User: The target is a phosphotyrosine-protein phosphatase from Micrococcaceae.

Target sequence: MLIVCTGNVCRSAYASRALQGQLGPLAPGRVEVGSAGSQPNQALRVPPPLVRLGAEAGVAGLADHRPAALQPFMIEVADLVLTATQEHMSFALRQVPQAVTRVFTVLELAELVRILDARDGRDWIPAGRGVRAFAAEAAHHRALARSTTQPLDIVDPFRGPEEGYAEMIRIMDPAVETIADALARAVTPAP

Starting binder: MKFKELKKLIEKAFRKYFKHDEKIYKKYSKLVESPTEEELKKIMKSGKFSDAELILMTAYYIVKEEEK

Predicted starting complex, target first:
């Protein structure tokens, strides 16, 4: 699966590493989480405040992260694409319109999982059917996340005060935890 | 799921989400009945789509994938 933002040094870099870290104990080796940027600068790295705050939140490896440019083939091959904002979603869908069934914002998908878990219990996710089957099932319910007043965009903290990076983590971590649990259910066969 | 069944779901979502904006519903009701891939791609390429357009396009591609 793939996570997308603009620069691939803050939002998508953090989210992909956080999600991969949480999937390690939940579903070892079953989900690969990559990231890319719509407009990366290859000379940039994850800002030191985010590396430090990320490590404090249990997210390793941010100092080693390198920005990658989003290419259409990455969207075509990914079983699920998560974006930091609705604008990033629009950028991905302009490249690959048919991916609409498996592209969500991070906050949209997390909210959708919460709503469906509360309404239908944990069984709405096709257990052991994989990430693409989970994405397809979530897509059938897209209207639910869009009928709330919850924010769908994660603000870019880049070149802002340290409090901006902390706020991004505070918003991101609960969403990542929700999505990691759902992905683990999707890739783990039922007992 | 057939597009006819997804169309009913989309119409229900329109009433719940956009009950105060009949112009948006009327503008896209044609697409709900008989959308073409070209019409949907045109909306996507604009880079400006509403939640209703996104839901419609999701439904269309779900049905299209099932027909393959």
């Amino acid at each position: 699966m793939l996570i997308v933002c603009t620069g691939n040094v803050c939002r998508s870099a953090y989210a992909s590493r956080a999600l991969q870290g949480q999937l390690g104990p939940l579903a070892p080796g079953r989900v690969e989480v990559g990231s890319a940027g719509s407009q990366p600068n290859q000379a940039l790295r994850v800002p030191p405040p985010l590396v430090r705050l990320g490590a404090e939140a249990g997210v390793a490896g941010l100092a080693d992260h390198r920005p990658a440019a989003l290419q259409p083939f990455m969207i075509e091959v990914a079983d699920l694409v998560l974006t930091a904002t609705q604008e990033h979603m629009s950028f991905a869908l302009r490249q690959v319109p048919q991916a609409v069934t498996r592209v969500f914002t991070v906050l949209e998908l997390a909210e959708l999982v919460r709503i469906l878990d509360a309404r239908d219990g944990r069984d709405w996710i096709p257990a052991g059917r994989g990430v693409r089957a989970f994405a397809a099932e979530a897509a059938h319910h897209r209207a639910l996340a869009r009928s709330t007043t919850q924010p769908l965009d994660i603000v870019d903290p880049f070149r802002g005060p340290e409090e901006g990076y902390a706020e991004m983590i505070r918003i991101m971590d609960p969403a990542v935890e929700t999505i990691a649990d759902a992905l683990a259910r999707a890739v783990t066969p039922a007992p | 799921m057939k597009f006819k069944e997804l169309k009913k779901l989309i119409e229900k979502a329109f009433r719940k989400y956009f009950k105060h904006d009949e112009k948006i519903y009327k503008k896209y009701s044609k697409l709900v009945e008989s959308p073409t891939e070209e019409e949907l791609k045109k909306i996507m390429k604009s880079g400006k789509f509403s939640d209703a357009e996104l839901i419609l396009m999701t439904a269309y591609y779900i049905v299209k994938e099932e027909e393959k």

All structures and binding outcomes here are computed predictions, not measurements.

Binder A59, in helix 4, has no steady target contact. Is binding weaker or stronger with A59→F?

Model: Stronger, as predicted, so this becomes the baseline. F59 packs against target H140 and the pose shifts: binder Y17 trades target S147 for H140 and H141, while binder F18 gains H141. The larger side chain may help by reseating the binder.

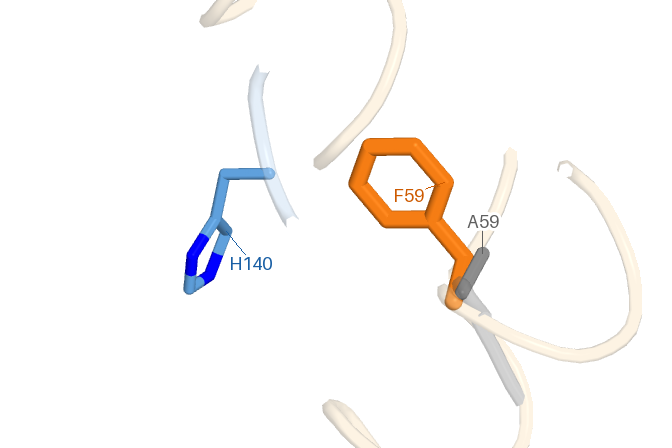
A59→F beside target H140, with the old side chain gray, the new orange and target residues blue. The close-ups each come from a single predicted structure, whose polar contacts are dashed; a bond that most other predictions lack is treated as absent in the text.

User: Binder M44, in helix 3, grazes target P97. Does M44→V favor or disfavor binding?

Model: It disfavors predicted binding. Valine does rest against P97, so the contacts don't explain the loss.

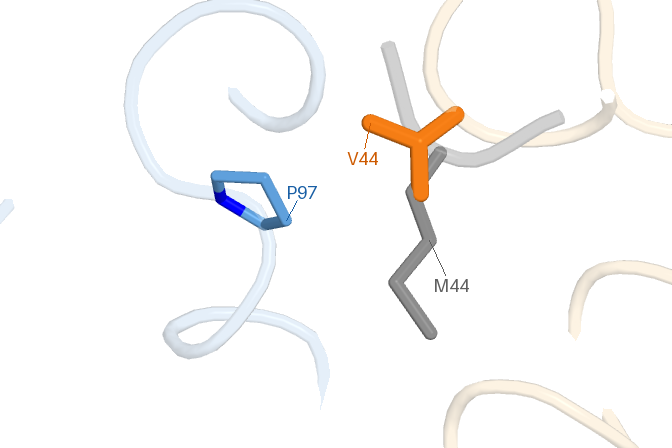
M44→V beside target P97.

User: Binder F18, in helix 1, touches target H141, A143 and L144; binder loop residue F49 touches target L93. True or false: F18→Y + F49→Y changes binding very little.

Model: False; predicted binding improves greatly, and both are kept. Y18 retains its packing, adds target H140 and hydrogen-bonds to the backbone from H140 through A143. Y49 adds target S90, which loses its bond to binder G47. The Y18 hydroxyl plausibly anchors the ring, though this design doesn't separate the mutations.

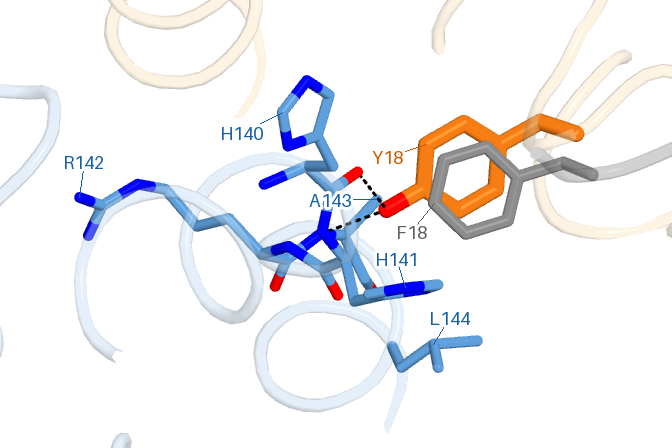
F18→Y with target H140 through L144.

User: Binder Y28, in helix 2, touches target A143 and bonds to the R146 backbone; binder F59 and I62 contact target H140. How would Y28→Q + F59→L + I62→S change the interaction?

Model: It would weaken it sharply in the model. Q28 and L59 make no steady contact, and S62 only brushes target T101 and H140. Shrinking these side chains together probably removes too much packing.

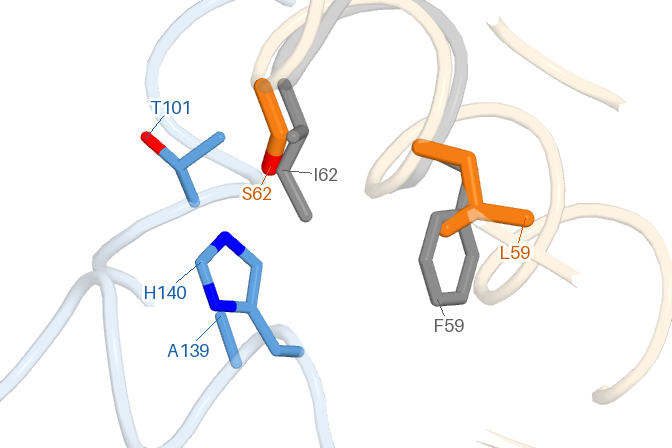
I62→S and F59→L with target T101, A139 and H140.

User: Binder K4, in helix 1, has no steady contact, M44 grazes target P97, and I62 meets target H140. Is binding better or worse after K4→E + M44→I + I62→S?

Model: Better, by prediction, making this the baseline. I44 sits against P97, and S62 hydrogen-bonds to H140 while still touching it. Hydrophobic packing on proline and a polar partner for histidine could both help, but no mutation is isolated.

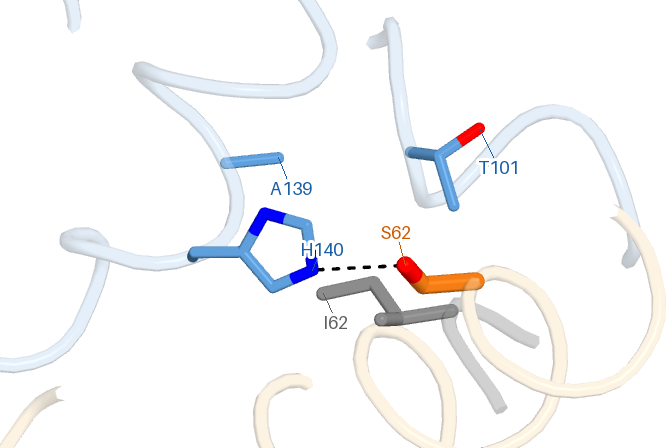
I62→S with target T101, A139 and H140.

User: Binder Y17 bonds to target E137 and touches H140 and H141, binder Y18 holds the target backbone, and binder M57, in helix 4, meets target V100. Weaker or stronger with Y17→D + Y18→G + M57→I?

Model: Much weaker, as modeled. D17 and G18 lose contact, I57 only skims V100, and the pose shifts, detaching binder I24. Losing both rings probably unmoors helix 1.

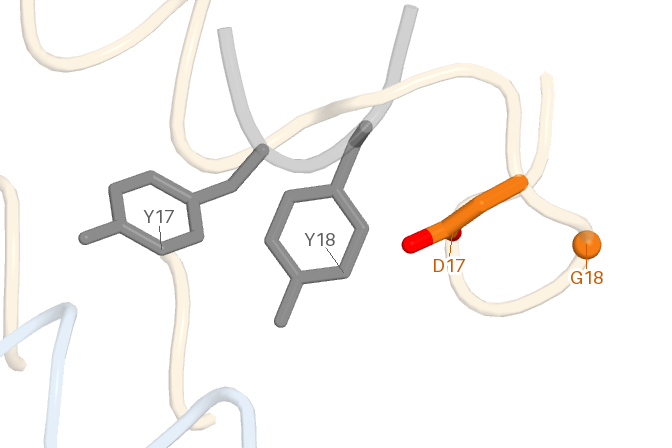
Y18→G and Y17→D, with the old binder overlaid on the new pose.

User: Does M57→V, at the binder's contact with target V100, favor or disfavor binding?

Model: It disfavors it in the prediction. V57 hardly reaches V100, and binder G47 loses its bond to target R94. Methionine's length may span a gap that shorter, branched side chains cannot.

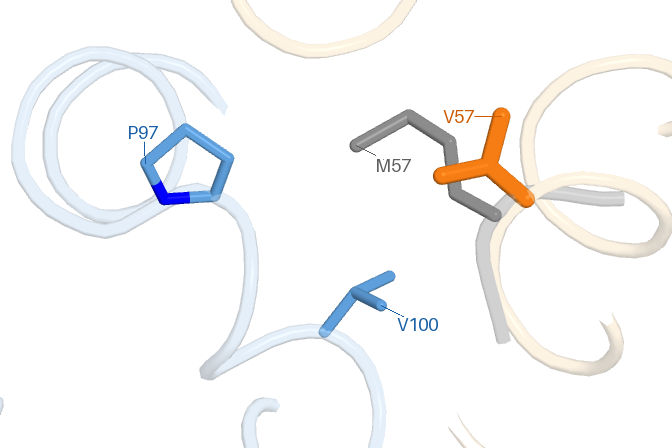
M57→V with target P97 and V100.

User: Binder I55, in helix 4, lies against target A143. True or false: I55→T changes binding very little.

Model: True, as computed, so the baseline stays. T55 scarcely touches A143, suggesting that close packing here is dispensable.

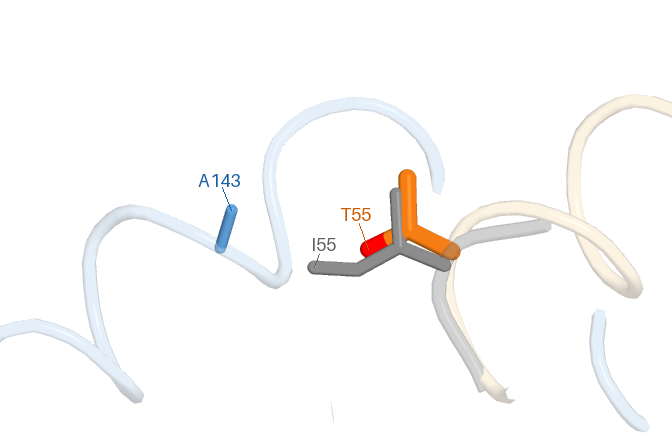
I55→T beside target A143.

User: In helix 4, binder D51 forms a salt bridge with target R146, and binder Y61 covers target P97, Q98 and V100. How would D51→A + Y61→Q change the interaction?

Model: It is predicted to weaken it greatly. A51 touches target Q86 instead, and Q61 has no steady partner. Losing the charge pair, the aromatic cover or both could be responsible.

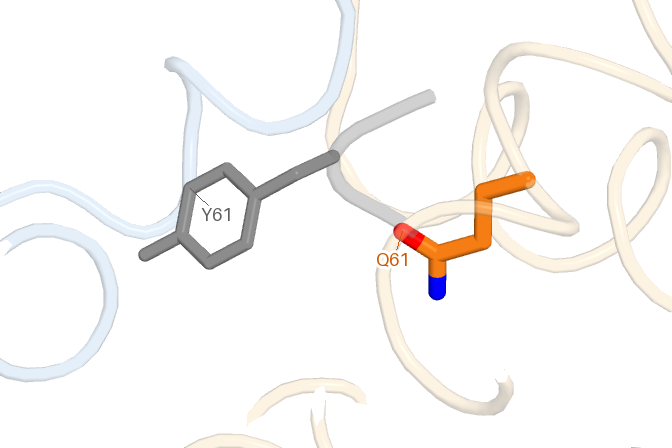
Y61→Q, with the old binder overlaid on the new pose.

User: Binder P35, in a loop, and E67, in helix 4, lack steady target contacts. Better or worse after P35→V + E67→L?

Model: Better, the prediction says, and both join the baseline. Neither engages the target, and binder T58 loses its bond to target R142, so the contacts leave this gain unexplained.

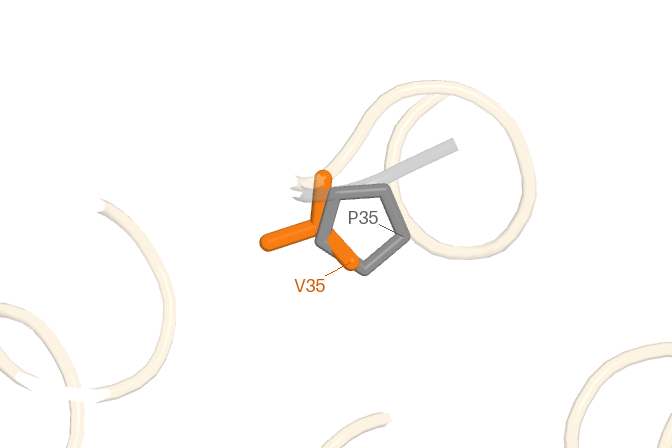
P35→V in close-up.

User: Binder V32, in helix 2, has no steady contact, while F59 touches target H140. Weaker or stronger with V32→I + F59→L?

Model: Neither, as modeled; the baseline stands. Neither new residue holds the target, but binder Y17 switches its hydrogen bond from target E137 to H140, and binder L54 gains target R142 and R146, perhaps compensating.

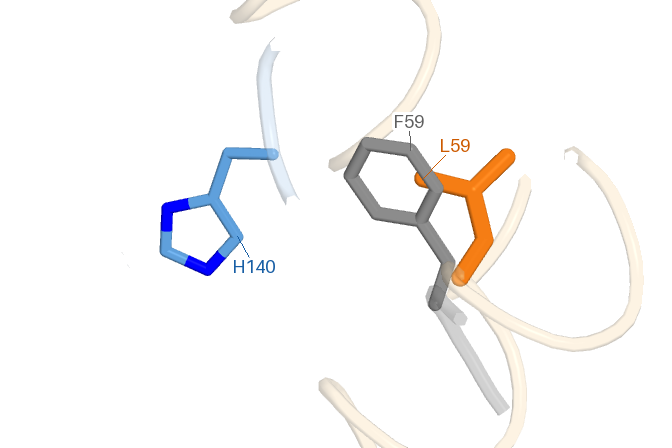
F59→L beside target H140.

User: Binder S62 touches and hydrogen-bonds to target H140. Does S62→Q favor or disfavor binding?

Model: It does neither in the prediction, so serine stays. Q62 keeps the bond, reaches target T101 and bonds to the A136 backbone. Binder Y17 and Y18 lose packing with target E137 and H140 respectively, possibly offsetting those gains.

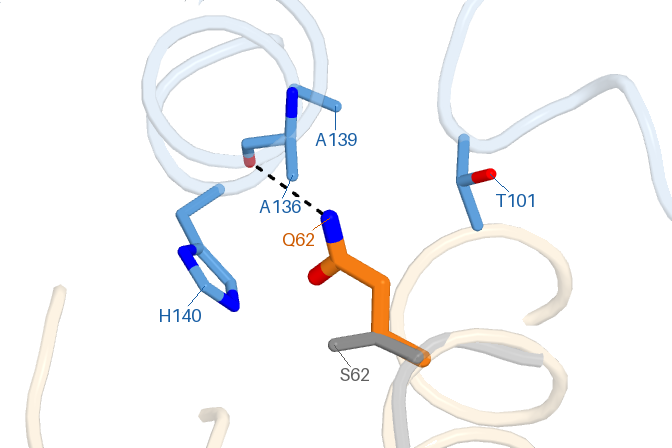
S62→Q with target T101, A136, A139 and H140.

User: Binder loop residue G47 bonds through its backbone to target R94, binder T58 touches target A139, and binder Y61 covers the target's P97 patch. True or false: G47→T + T58→Y + Y61→N changes binding very little.

Model: False; predicted binding deteriorates badly. No reliable pose emerges, so new contacts can't be assigned. A strained loop, crowding at 58 or the missing ring at 61 might contribute.

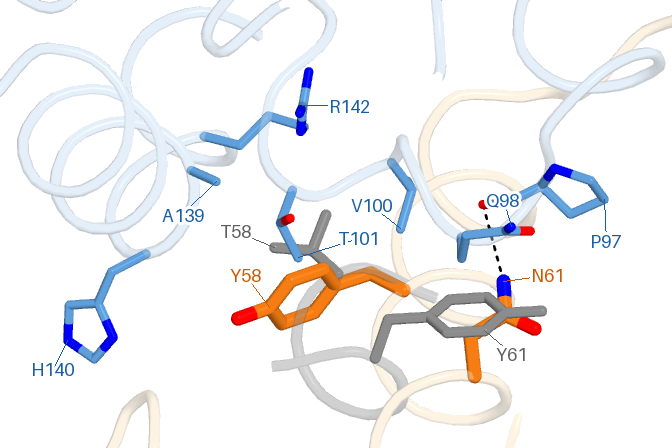
T58→Y and Y61→N with target residues including P97, V100, A139 and R142.

User: How would F59→L alone, at the binder's contact with target H140, change the interaction?

Model: It likely wouldn't change predicted binding, and F59 stays. Leucine loses H140, while binder Y17 and L54 rearrange their contacts as before. The ring seems dispensable, so this mutation alone probably doesn't explain the earlier drop with Y28→Q + F59→L + I62→S.

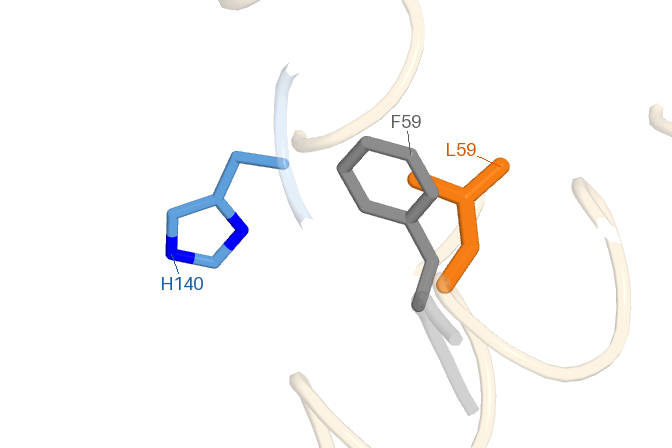
F59→L beside target H140.

User: Binder Y18 holds the target backbone, I24 in helix 2 touches target A143, L144 and S147, and binder S62 bonds to target H140. Better or worse after Y18→F + I24→V + S62→Q?

Model: Worse, in the model. F18 keeps only A143, V24 just grazes A143 and S147, and Q62 touches target T101 and H140 and bonds to the A136 backbone. Since S62→Q alone is neutral, the lost hydroxyl or the smaller residue at 24 is the likelier cause.

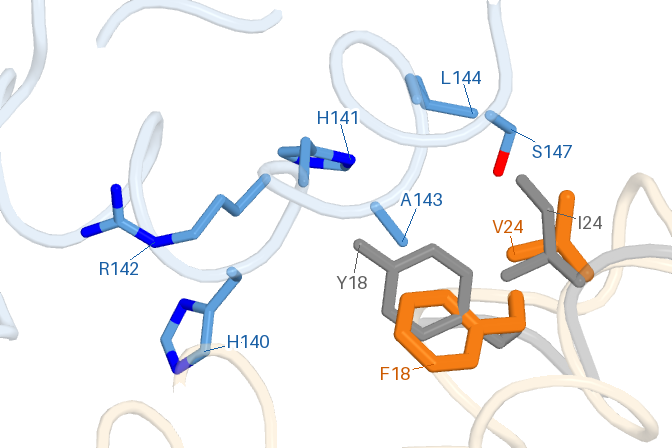
Y18→F and I24→V with target H140 through L144 and S147.

User: Binder I24 contacts target A143, L144 and S147. Weaker or stronger with I24→L?

Model: Neither is expected, so isoleucine stays. Leucine keeps A143 and L144 but loses S147, suggesting that the hydrophobic contacts suffice.

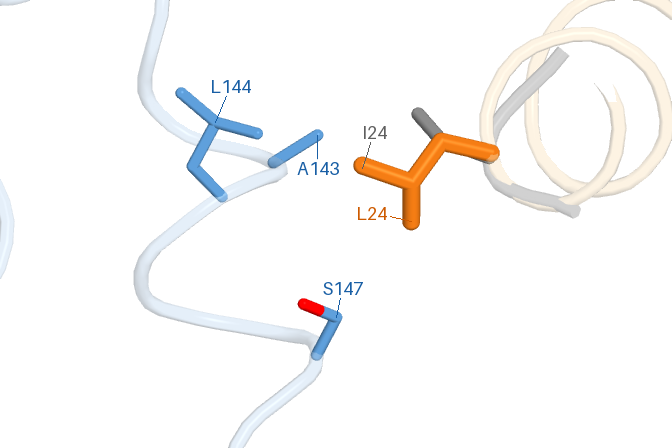
I24→L with target A143, L144 and S147.

User: Binder Y17 engages target E137, H140 and H141, binder loop residue D21 brushes target L144, and binder L54, in helix 4, meets target M89. Does Y17→H + D21→T + L54→F favor or disfavor binding?

Model: It strongly disfavors predicted binding. H17 keeps only H140 and T21 has no steady contact, although F54 adds target L93 and R146. Lost tyrosine contacts or awkward bulk at 54 may outweigh that extra packing.

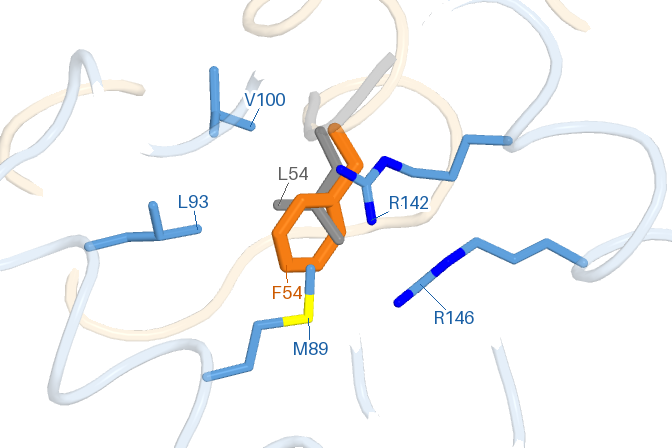
L54→F with target M89, L93, V100, R142 and R146.

User: Which design is best overall, and what does this target want?

Model: The best carries K4→E + F18→Y + P35→V + M44→I + F49→Y + A59→F + I62→S + E67→L. It has a confidently modeled interface and is predicted to bind far better than the start.

Final binder: MKFEELKKLIEKAFRKYYKHDEKIYKKYSKLVESVTEEELKKIIKSGKYSDAELILMTFYYSVKEELK

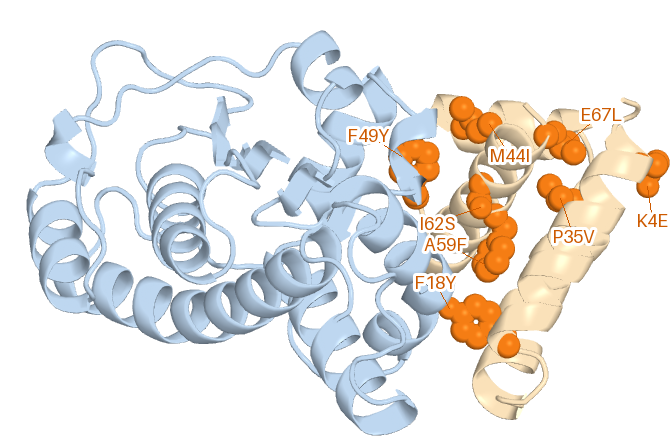
The final complex, with the target pale blue, the binder pale orange and mutated side chains as orange spheres.

The predictions favor tyrosines at binder 17 and 18 against the target helix spanning E137 to L144, with Y18 bonding to its backbone, and isoleucine or leucine at 24 alongside Y28. Over target P97 to V100, they favor binder I44, a long methionine at 57 and aromatic Y61. Binder Y49 covers target S90 and L93, and acidic D51 pairs with target R146. Many of these preferences rest on combined mutations, so individual shares remain uncertain.

The binder tolerates threonine at 55, leucine at 59 or glutamine at 62, each singly. The predictions argue against valine at 44 or 57, and against combinations that remove the tyrosines at 17, 18, 28 or 61.